The target is galactoside O-acetyltransferase, or possibly one domain of it: MNILKRLLKMKGNTPTVVYTSGGFNGKLIGKPDQIGDFSVINYGGDVIIGKNVKIGYGVIIISASTITGTDSSKYIKNPVKIGDNVEIGSNATVLPGVTIGDNATVGAGAVVTEDVPPNSVVVGVPAKVVKWKNKSES

The starting antibody Fv, numbered sequentially along each chain, is: VH: EVQLVESGGGLVQPGGSLRLSCAASGFTISNYEMHWVRQAPGKGLEWVAYIDVLVDETYYADSVKGRFTISADTSKNTAYLQMNSLRAEDTAVYYCARAPGTVVSGGYGLGYWGQGTLVTVSS VL: DIQMTQSPSSLSASVGDRVTITCRASQSISFKLAWYQQKPGKAPKLLIYSFNTLHSGVPSRFSGSRSGTDFTLTISSLQPEDFATYYCQQQKRGSPYTFGQGTKVEIK

The predicted pose of the binder on its target:
């Protein structure tokens, strides 16, 4: 069986979602009810996930980074908190220190740089609120 | 029913120490931010400190940093405020408060309050 | 530190009046603002959190809004039980969670 045949027969238990601390001391509390292939959860700065969370394909969640620090050699630990009943669209990116409030929806391809209010829909780069959900619909 | 009951207030001399307790019932404190807020007689509200046990996070007002320590004992479902090097300006009613939702809810406010306990710092 | 400038410091109004109270933050606090009501001798009560979300059990005559760093509490039709002192508070991480100085709402 050559490499091409192996790739074409890929099924079953190959892990396609990455959970990593990135070599830091963070913890992962909770798990999404659904998470699409090729998603990454970096919990090096802590990631806390509420109930009934649905995450699409290729989503990147980062809780530890040196990219935005004033000292490029310094580690930044900023917990990411994801509320109950949150939906995160495919190819979205969630930056360190973000809290996504209960019942929020993050649109596909969004880059979430700041906290997302409860009961909101955010889209774009950087993500901005475009809609508030009807609270009478539960 | 969510309830918060503060205790440990009293009269203390400048430079002294007190420990305030906030006994919680109806919820598990490790799932919520717990806060202390004070109000000097006839004055407005002043935030003092918070704790989030789940991610080992504490933060303090500049006026109390280095002198006060917030902590929690999850086995007793109780938050504490250890107050050292007390000054006359620390005289206030001290309230314990809880966020409106869990640490992940994204709610910013103080949804539940105790009755308060009076601390008087006087010579 | 983030300063919360609340206005007016006091106001007089009649039952049935529409009342507005404003808070201005000295820098961006995003949506992280709460409104409280306090009556003499009692602990504060949360009215609105995350600038526009009504806390459980709070009457719908209370509402919150935002324009940039300016936040507004509105009471659409003032009731006798609404005469109290109102505070705003911001909760942006990385700074003390400062309150405004309060607004006393009195019977005209």
């Amino acid at each position: 069986m050559n490499i091409l045949k192996r790739l074409l027969k890929m099924k079953g238990n190959t892990p396609t979602v990455v959970y990593t601390s990135g070599g830091f001391n963070g913890k992962l509390i909770g798990k999404p009810d659904q998470i699409g292939d090729f998603s990454v959860i970096n919990y090096g700065g802590d990631v806390i996930i509420g109930k009934n969370v649905k995450i699409g394909y290729g989503v990147i969640i980062i809780s530890a980074s040196t990219i935005t620090g004033t000292d490029s050699s310094k580690y930044i630990k900023n917990p990411v908190k994801i509320g109950d009943n949150v939906e995160i669209g495919s190819n979205a990116t969630v930056l360190p220190g973000v809290t996504i409030g209960d019942n929020a929806t993050v649109g596909a391809g969004a880059v979430v740089t700041e906290d997302v209010p409860p009961n909101s829909v955010v889209v774009g780069v950087p993500a901005k609120v475009v809609k508030w959900k009807n609270k009478s619909e539960s | 029913e969510v309830q918060l009951v503060e205790s440990g207030g009293g009269l203390v001399q400048p430079g002294g120490s007190l420990r305030l307790s906030c006994a919680a019932s109806g919820f598990t404190i490790s799932n919520y931010e717990m806060h202390w807020v004070r109000q000097a007689p006839g004055k407005g509200l002043e935030w003092v400190a918070y704790i989030d046990v789940l991610v080992d996070e504490t933060y303090y007002a500049d006026s109390v940093k280095g002198r006060f320590t917030i902590s929690a004992d999850t086995s007793k479902n109780t938050a504490y405020l250890q107050m050292n090097s007390l000054r006359a300006e620390d005289t206030a009613v001290y309230y314990c408060a809880r966020a409106p939702g869990t640490v992940v809810s994204g709610g910013y406010g103080l949804g539940y309050w105790g009755q308060g306990t009076l601390v008087t710092v006087s010579s | 530190d983030i300063q919360m400038t609340q206005s007016p410091s006091s106001l007089s109004a009649s039952v049935g009046d529409r009342v507005t109270i404003t808070c201005r933050a000295s820098q961006s606090i995003s949506f992280k603002l709460a409104w409280y009501q306090q009556k003499p001798g009692k602990a504060p009560k949360l009215l609105i959190y995350s600038f526009n979300t009504l806390h459980s059990g709070v009457p719908s005559r209370f509402s919150g809004s935002r324009s940039g760093t300016d936040f507004t509490l509105t009471i659409s039709s003032l009731q006798p039980e609404d005469f109290a002192t109102y505070y705003c508070q911001q909760q942006k991480r990385g700074s003390p969670y400062t309150f405004g100085q309060g607004t006393k709402v009195e019977i005209k």

All structures and binding outcomes here are computed predictions, not measurements.

Problem: Heavy-chain V104, in CDR-H3, rests against the target's I48, K81, I82 and G83. What does V104A do?

Solution: The mutation is predicted to boost binding, and this mutant becomes the best design so far. Alanine keeps the K81 contact and forms a backbone hydrogen bond with G83, while heavy-chain D56 gains a salt bridge to the target's K27. Removing valine's branches may let the loop settle against the target's strand.

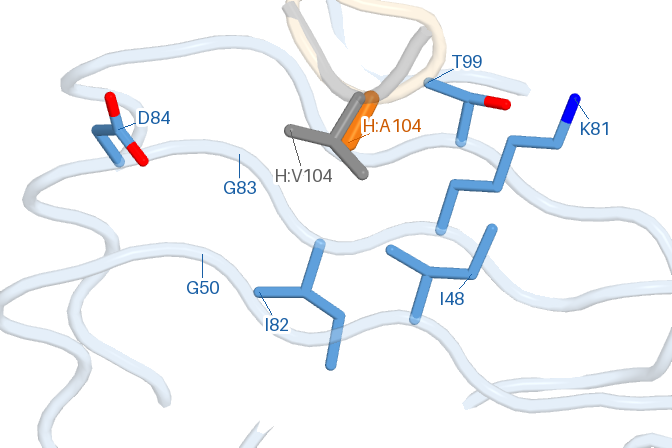
Heavy-chain V104A near the target's I48, K81, I82 and G83, with the old side chain gray, the new one orange and target residues blue. Throughout, dashed lines are the polar contacts of just the one model drawn; a bond that most other predictions lack is treated as absent in the text.

Problem: In CDR-H2, heavy-chain L54 lies against the target's I29 and I48 and makes a backbone hydrogen bond to K27. How does L54D compare with the best design so far?

Solution: It is predicted to diminish binding. The hydrogen bond survives, but the isoleucine contacts disappear. A short, charged side chain probably suits this nonpolar patch poorly.

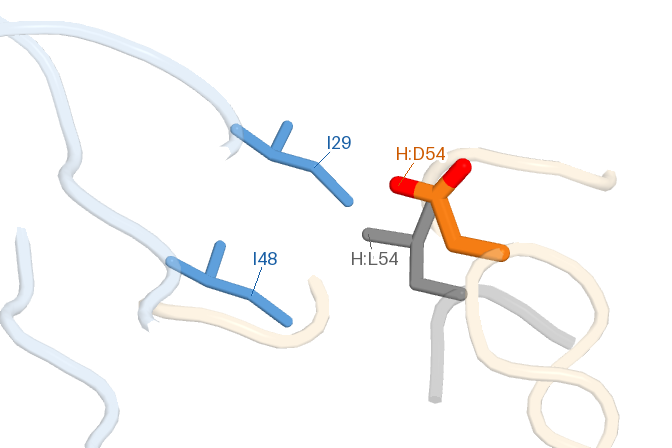
Heavy-chain L54D beside the target's I29 and I48.

Problem: Heavy-chain S105, in CDR-H3, shares a backbone hydrogen bond with the target's D102. What follows from S105R?

Solution: Predicted binding diminishes. Arginine lies against D102 and forms salt bridges with it and the target's D84, but the backbone bond is lost. Serine's fit in the loop may matter more than pairing charges.

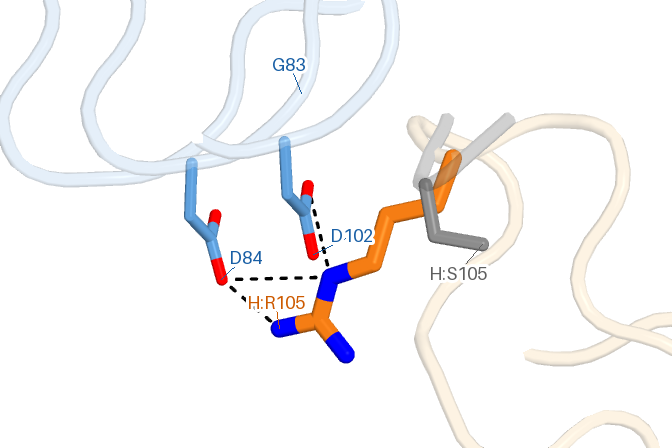
Heavy-chain S105R with the target's G83, D84 and D102.

Problem: Heavy-chain G106, in CDR-H3, only grazes the target's T99, G101 and P118. What is the effect of G106A?

Solution: Predicted binding is essentially unchanged, so glycine stays. The new methyl group meets T99, but heavy-chain V55 loses contact with the target's I48, and heavy-chain D56 loses its salt bridge to K27. The gain and losses may cancel.

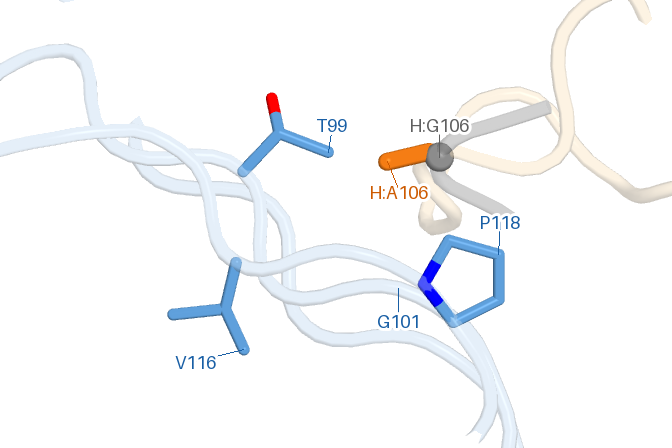
Heavy-chain G106A near the target's T99, G101 and P118.

Problem: Light-chain K32, in CDR-L1, lies against the target's D115 and forms a salt bridge with it. How does K32F fare?

Solution: This mutant is predicted to diminish binding. Phenylalanine still touches D115 but cannot pair with its charge, so the missing salt bridge is the likely cost.

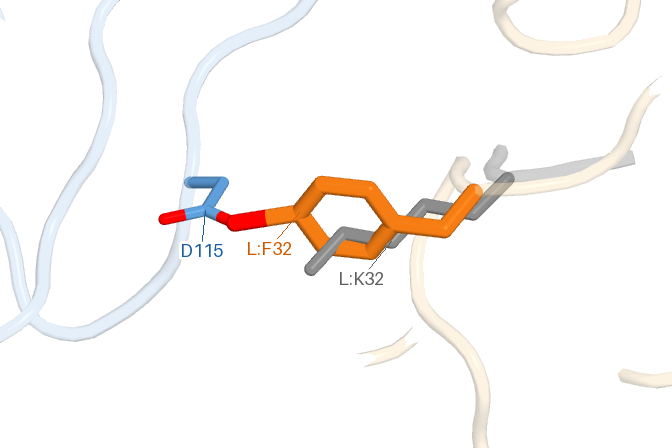
Light-chain K32F beside the target's D115.

Problem: Heavy-chain D52, in CDR-H2, makes a salt bridge with the target's K81. What happens with D52Q?

Solution: Binding is predicted to stay about level, and aspartate is retained. Glutamine hydrogen-bonds to K81 instead, which suggests that a neutral polar partner serves this lysine about as well as a charged one.

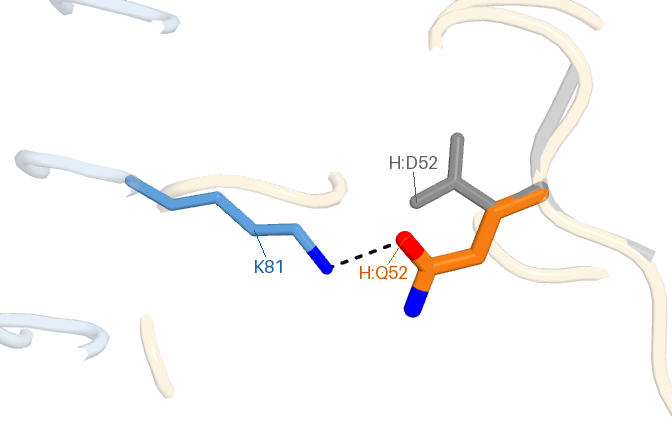
Heavy-chain D52Q beside the target's K81.

Problem: Heavy-chain S105 is bonded, backbone to backbone, to the target's D102. What does S105T do?

Solution: It is predicted to diminish binding sharply. The mutant cannot be placed reliably on the target, so its contacts are unknown. Threonine's extra methyl group might crowd the site or strain the loop, but that is conjecture.

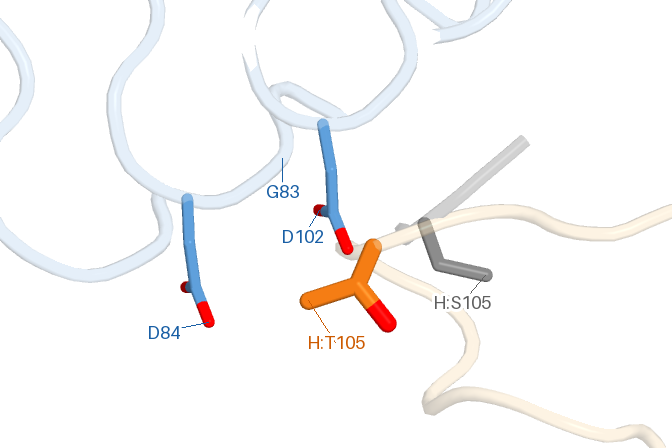
Heavy-chain S105T, overlaid on the earlier design's pose, with the target's G83, D84 and D102.

Problem: Heavy-chain A104 touches the target's K81 and shares a backbone hydrogen bond with G83. How does A104M compare?

Solution: The prediction shows little change in binding, and alanine stays. The binder shifts, bringing methionine against the target's D102, heavy-chain V103 against G83 and heavy-chain Y108 against P118. Size alone evidently does not decide this position, since a flexible side chain seems to be accommodated by rearrangement.

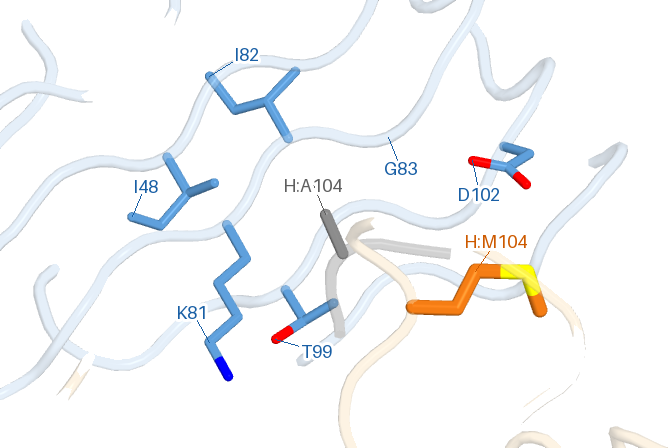
Heavy-chain A104M among the target's I48, K81, G83 and D102.

Problem: Heavy-chain L54 covers the target's I29 and I48, with a backbone hydrogen bond to K27. What is expected of L54F?

Solution: The mutation is predicted to diminish binding greatly. Phenylalanine keeps only the I29 contact, and heavy-chain V55 also loses hold of I48. With both aspartate and phenylalanine falling short, the site appears to need leucine's shape as well as its nonpolar character.

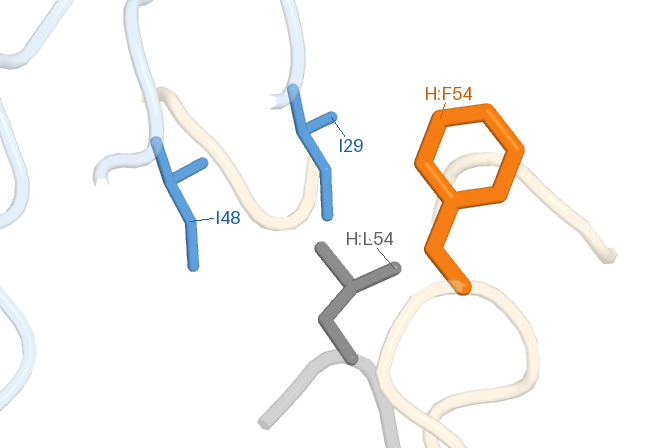
Heavy-chain L54F beside the target's I29 and I48.

Problem: Light-chain F31, in CDR-L1, sits against the target's D115, V116 and P117. What does F31Y change?

Solution: Predicted binding holds roughly steady, so phenylalanine remains. Tyrosine rests on the target's P117 and P118 instead. Aromatic rings pack well on proline, and either ring seems to suit this loop.

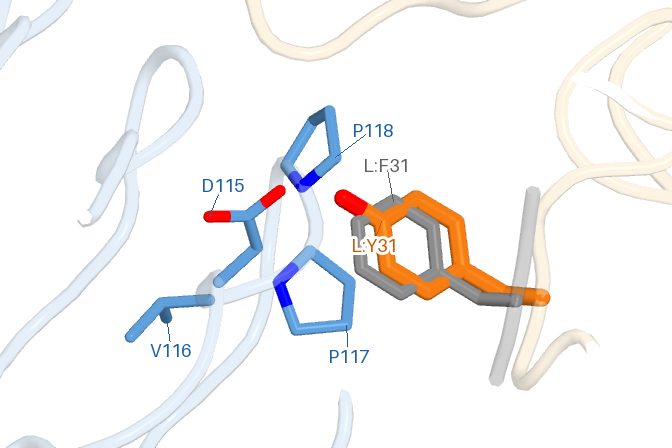
Heavy on detail at one site, the close-up shows light-chain F31Y with the target's D115, V116, P117 and P118.

Problem: Heavy-chain A104 contacts the target's K81 and the backbone of G83. How does A104D fare?

Solution: It is predicted to diminish binding. The binder shifts, and aspartate touches the target's I82 while sitting near the like-charged D102. Light-chain R93 gains a hydrogen bond to the target's T99, but heavy-chain L54 and D56 lose their bonds to K27. Because neutral methionine is tolerated despite a shift, charge repulsion is a plausible cause.

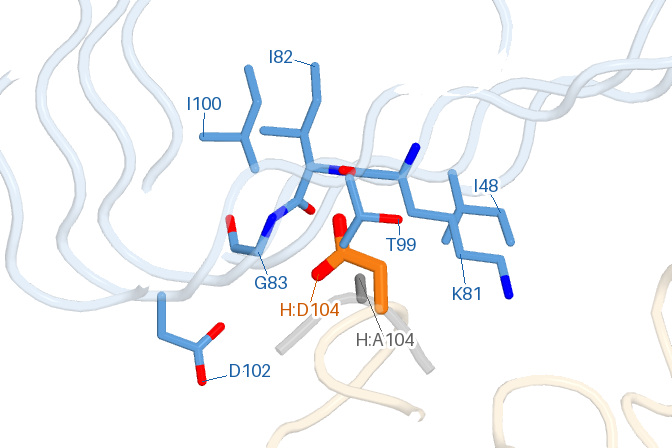
Heavy-chain A104D near the target's K81, I82, G83 and D102.

Problem: Heavy-chain S105 meets the target through a backbone hydrogen bond with D102. What results from S105K?

Solution: Predicted binding diminishes steeply. Yet lysine keeps that bond, lies against the target's D84 and D102, and forms a salt bridge with D84, so the contacts do not explain the drop. Arginine, threonine and lysine are all larger than serine, which hints that the loop needs a small residue here.

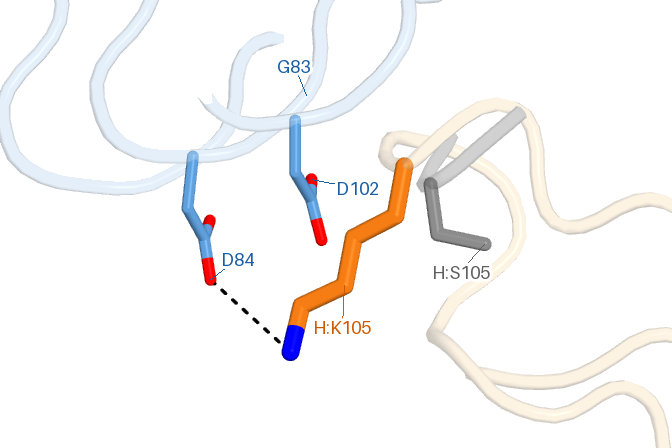
Heavy-chain S105K with the target's G83, D84 and D102.

Problem: Light-chain N52, in CDR-L2, hydrogen-bonds to the target's K135. What does N52F do?

Solution: This mutation is predicted to boost binding and joins heavy-chain V104A in the best design so far. Phenylalanine gives up the hydrogen bond and lies against the target's W132 and K135. Covering tryptophan's ring and lysine's hydrocarbon stem probably outweighs a polar bond that water can replace.

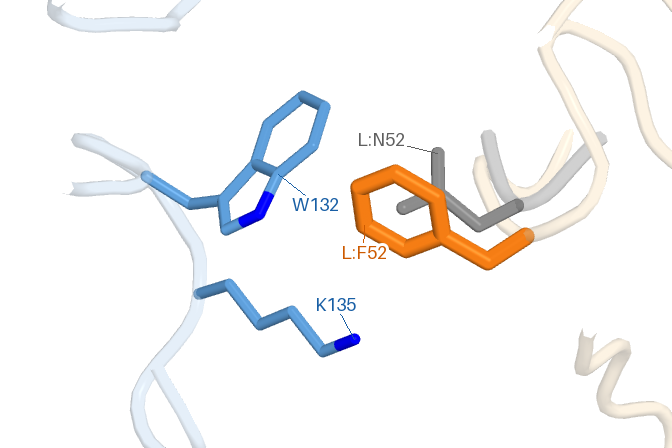
Light-chain N52F beside the target's W132 and K135.

Problem: Heavy-chain G107, in CDR-H3, makes only faint contact with the target's P118. What is the effect of G107Y?

Solution: The mutant is predicted to boost binding, so G107Y is added to the best design so far. Tyrosine rests against the target's D102 and P118 and hydrogen-bonds to N119. It likely fills space that glycine leaves empty, offering a ring to the proline and a polar group to the asparagine.

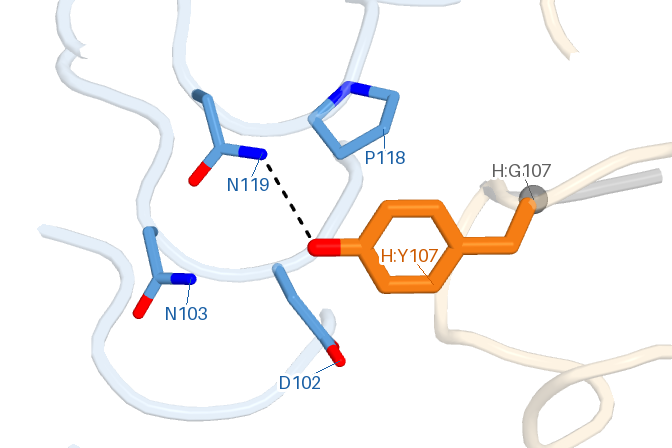
Heavy-chain G107Y among the target's D102, N103, P118 and N119.

Problem: Heavy-chain V103, in CDR-H3, just brushes the target's I48, K81 and T99. How does V103I compare?

Solution: No appreciable change in binding is predicted, and valine stays. Isoleucine only skims K81 and T99, so its added carbon apparently finds little to grip.

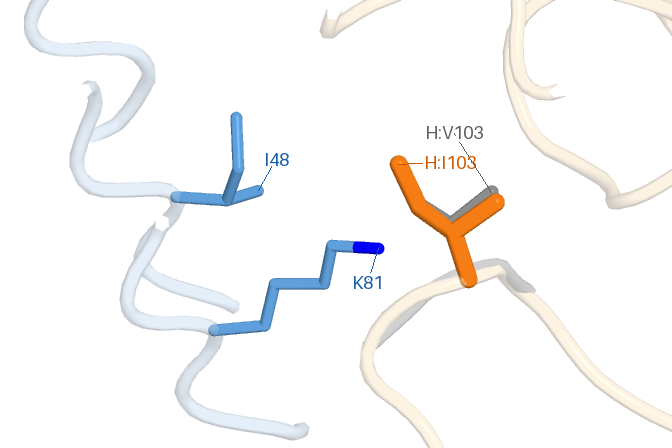
Heavy-chain V103I near the target's I48 and K81.

The best design overall carries heavy-chain V104A/G107Y and light-chain N52F. It has a confidently modelled interface and is predicted to bind far better than the starting antibody.

Its sequence is: VH: EVQLVESGGGLVQPGGSLRLSCAASGFTISNYEMHWVRQAPGKGLEWVAYIDVLVDETYYADSVKGRFTISADTSKNTAYLQMNSLRAEDTAVYYCARAPGTVASGYYGLGYWGQGTLVTVSS VL: DIQMTQSPSSLSASVGDRVTITCRASQSISFKLAWYQQKPGKAPKLLIYSFFTLHSGVPSRFSGSRSGTDFTLTISSLQPEDFATYYCQQQKRGSPYTFGQGTKVEIK

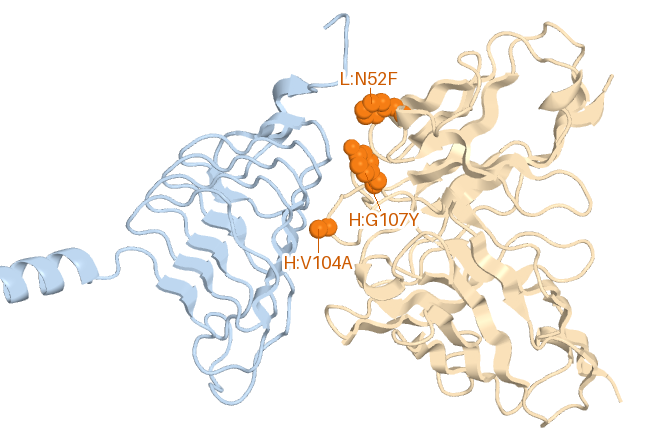
The whole final complex, with the target pale blue, the binder pale orange and side chains that differ from the start as orange spheres.

Against this target, the predictions favor leucine at heavy-chain 54, covering the target's I29 and I48, with heavy-chain V55 packing alongside and D56 pairing with the target's K27. The target's K81 accepts either aspartate or glutamine at heavy-chain 52. In CDR-H3, the favored heavy-chain residues are alanine at 104 (methionine does about as well), serine at 105 against the backbone of the target's D102, and tyrosine at 107, reaching P118 and N119. The target's D115 is held by heavy-chain Y108 and a positively charged light-chain K32. Aromatic rings suit light-chain 31, beside the target's P117, and light-chain 52, on its W132.

The predictions argue against aspartate or phenylalanine at heavy-chain 54, negative charge at heavy-chain 104, larger side chains at heavy-chain 105 even when they add salt bridges, and trading the lysine at light-chain 32 for a neutral ring. Slightly enlarging heavy-chain 103 or 106 brings no predicted benefit.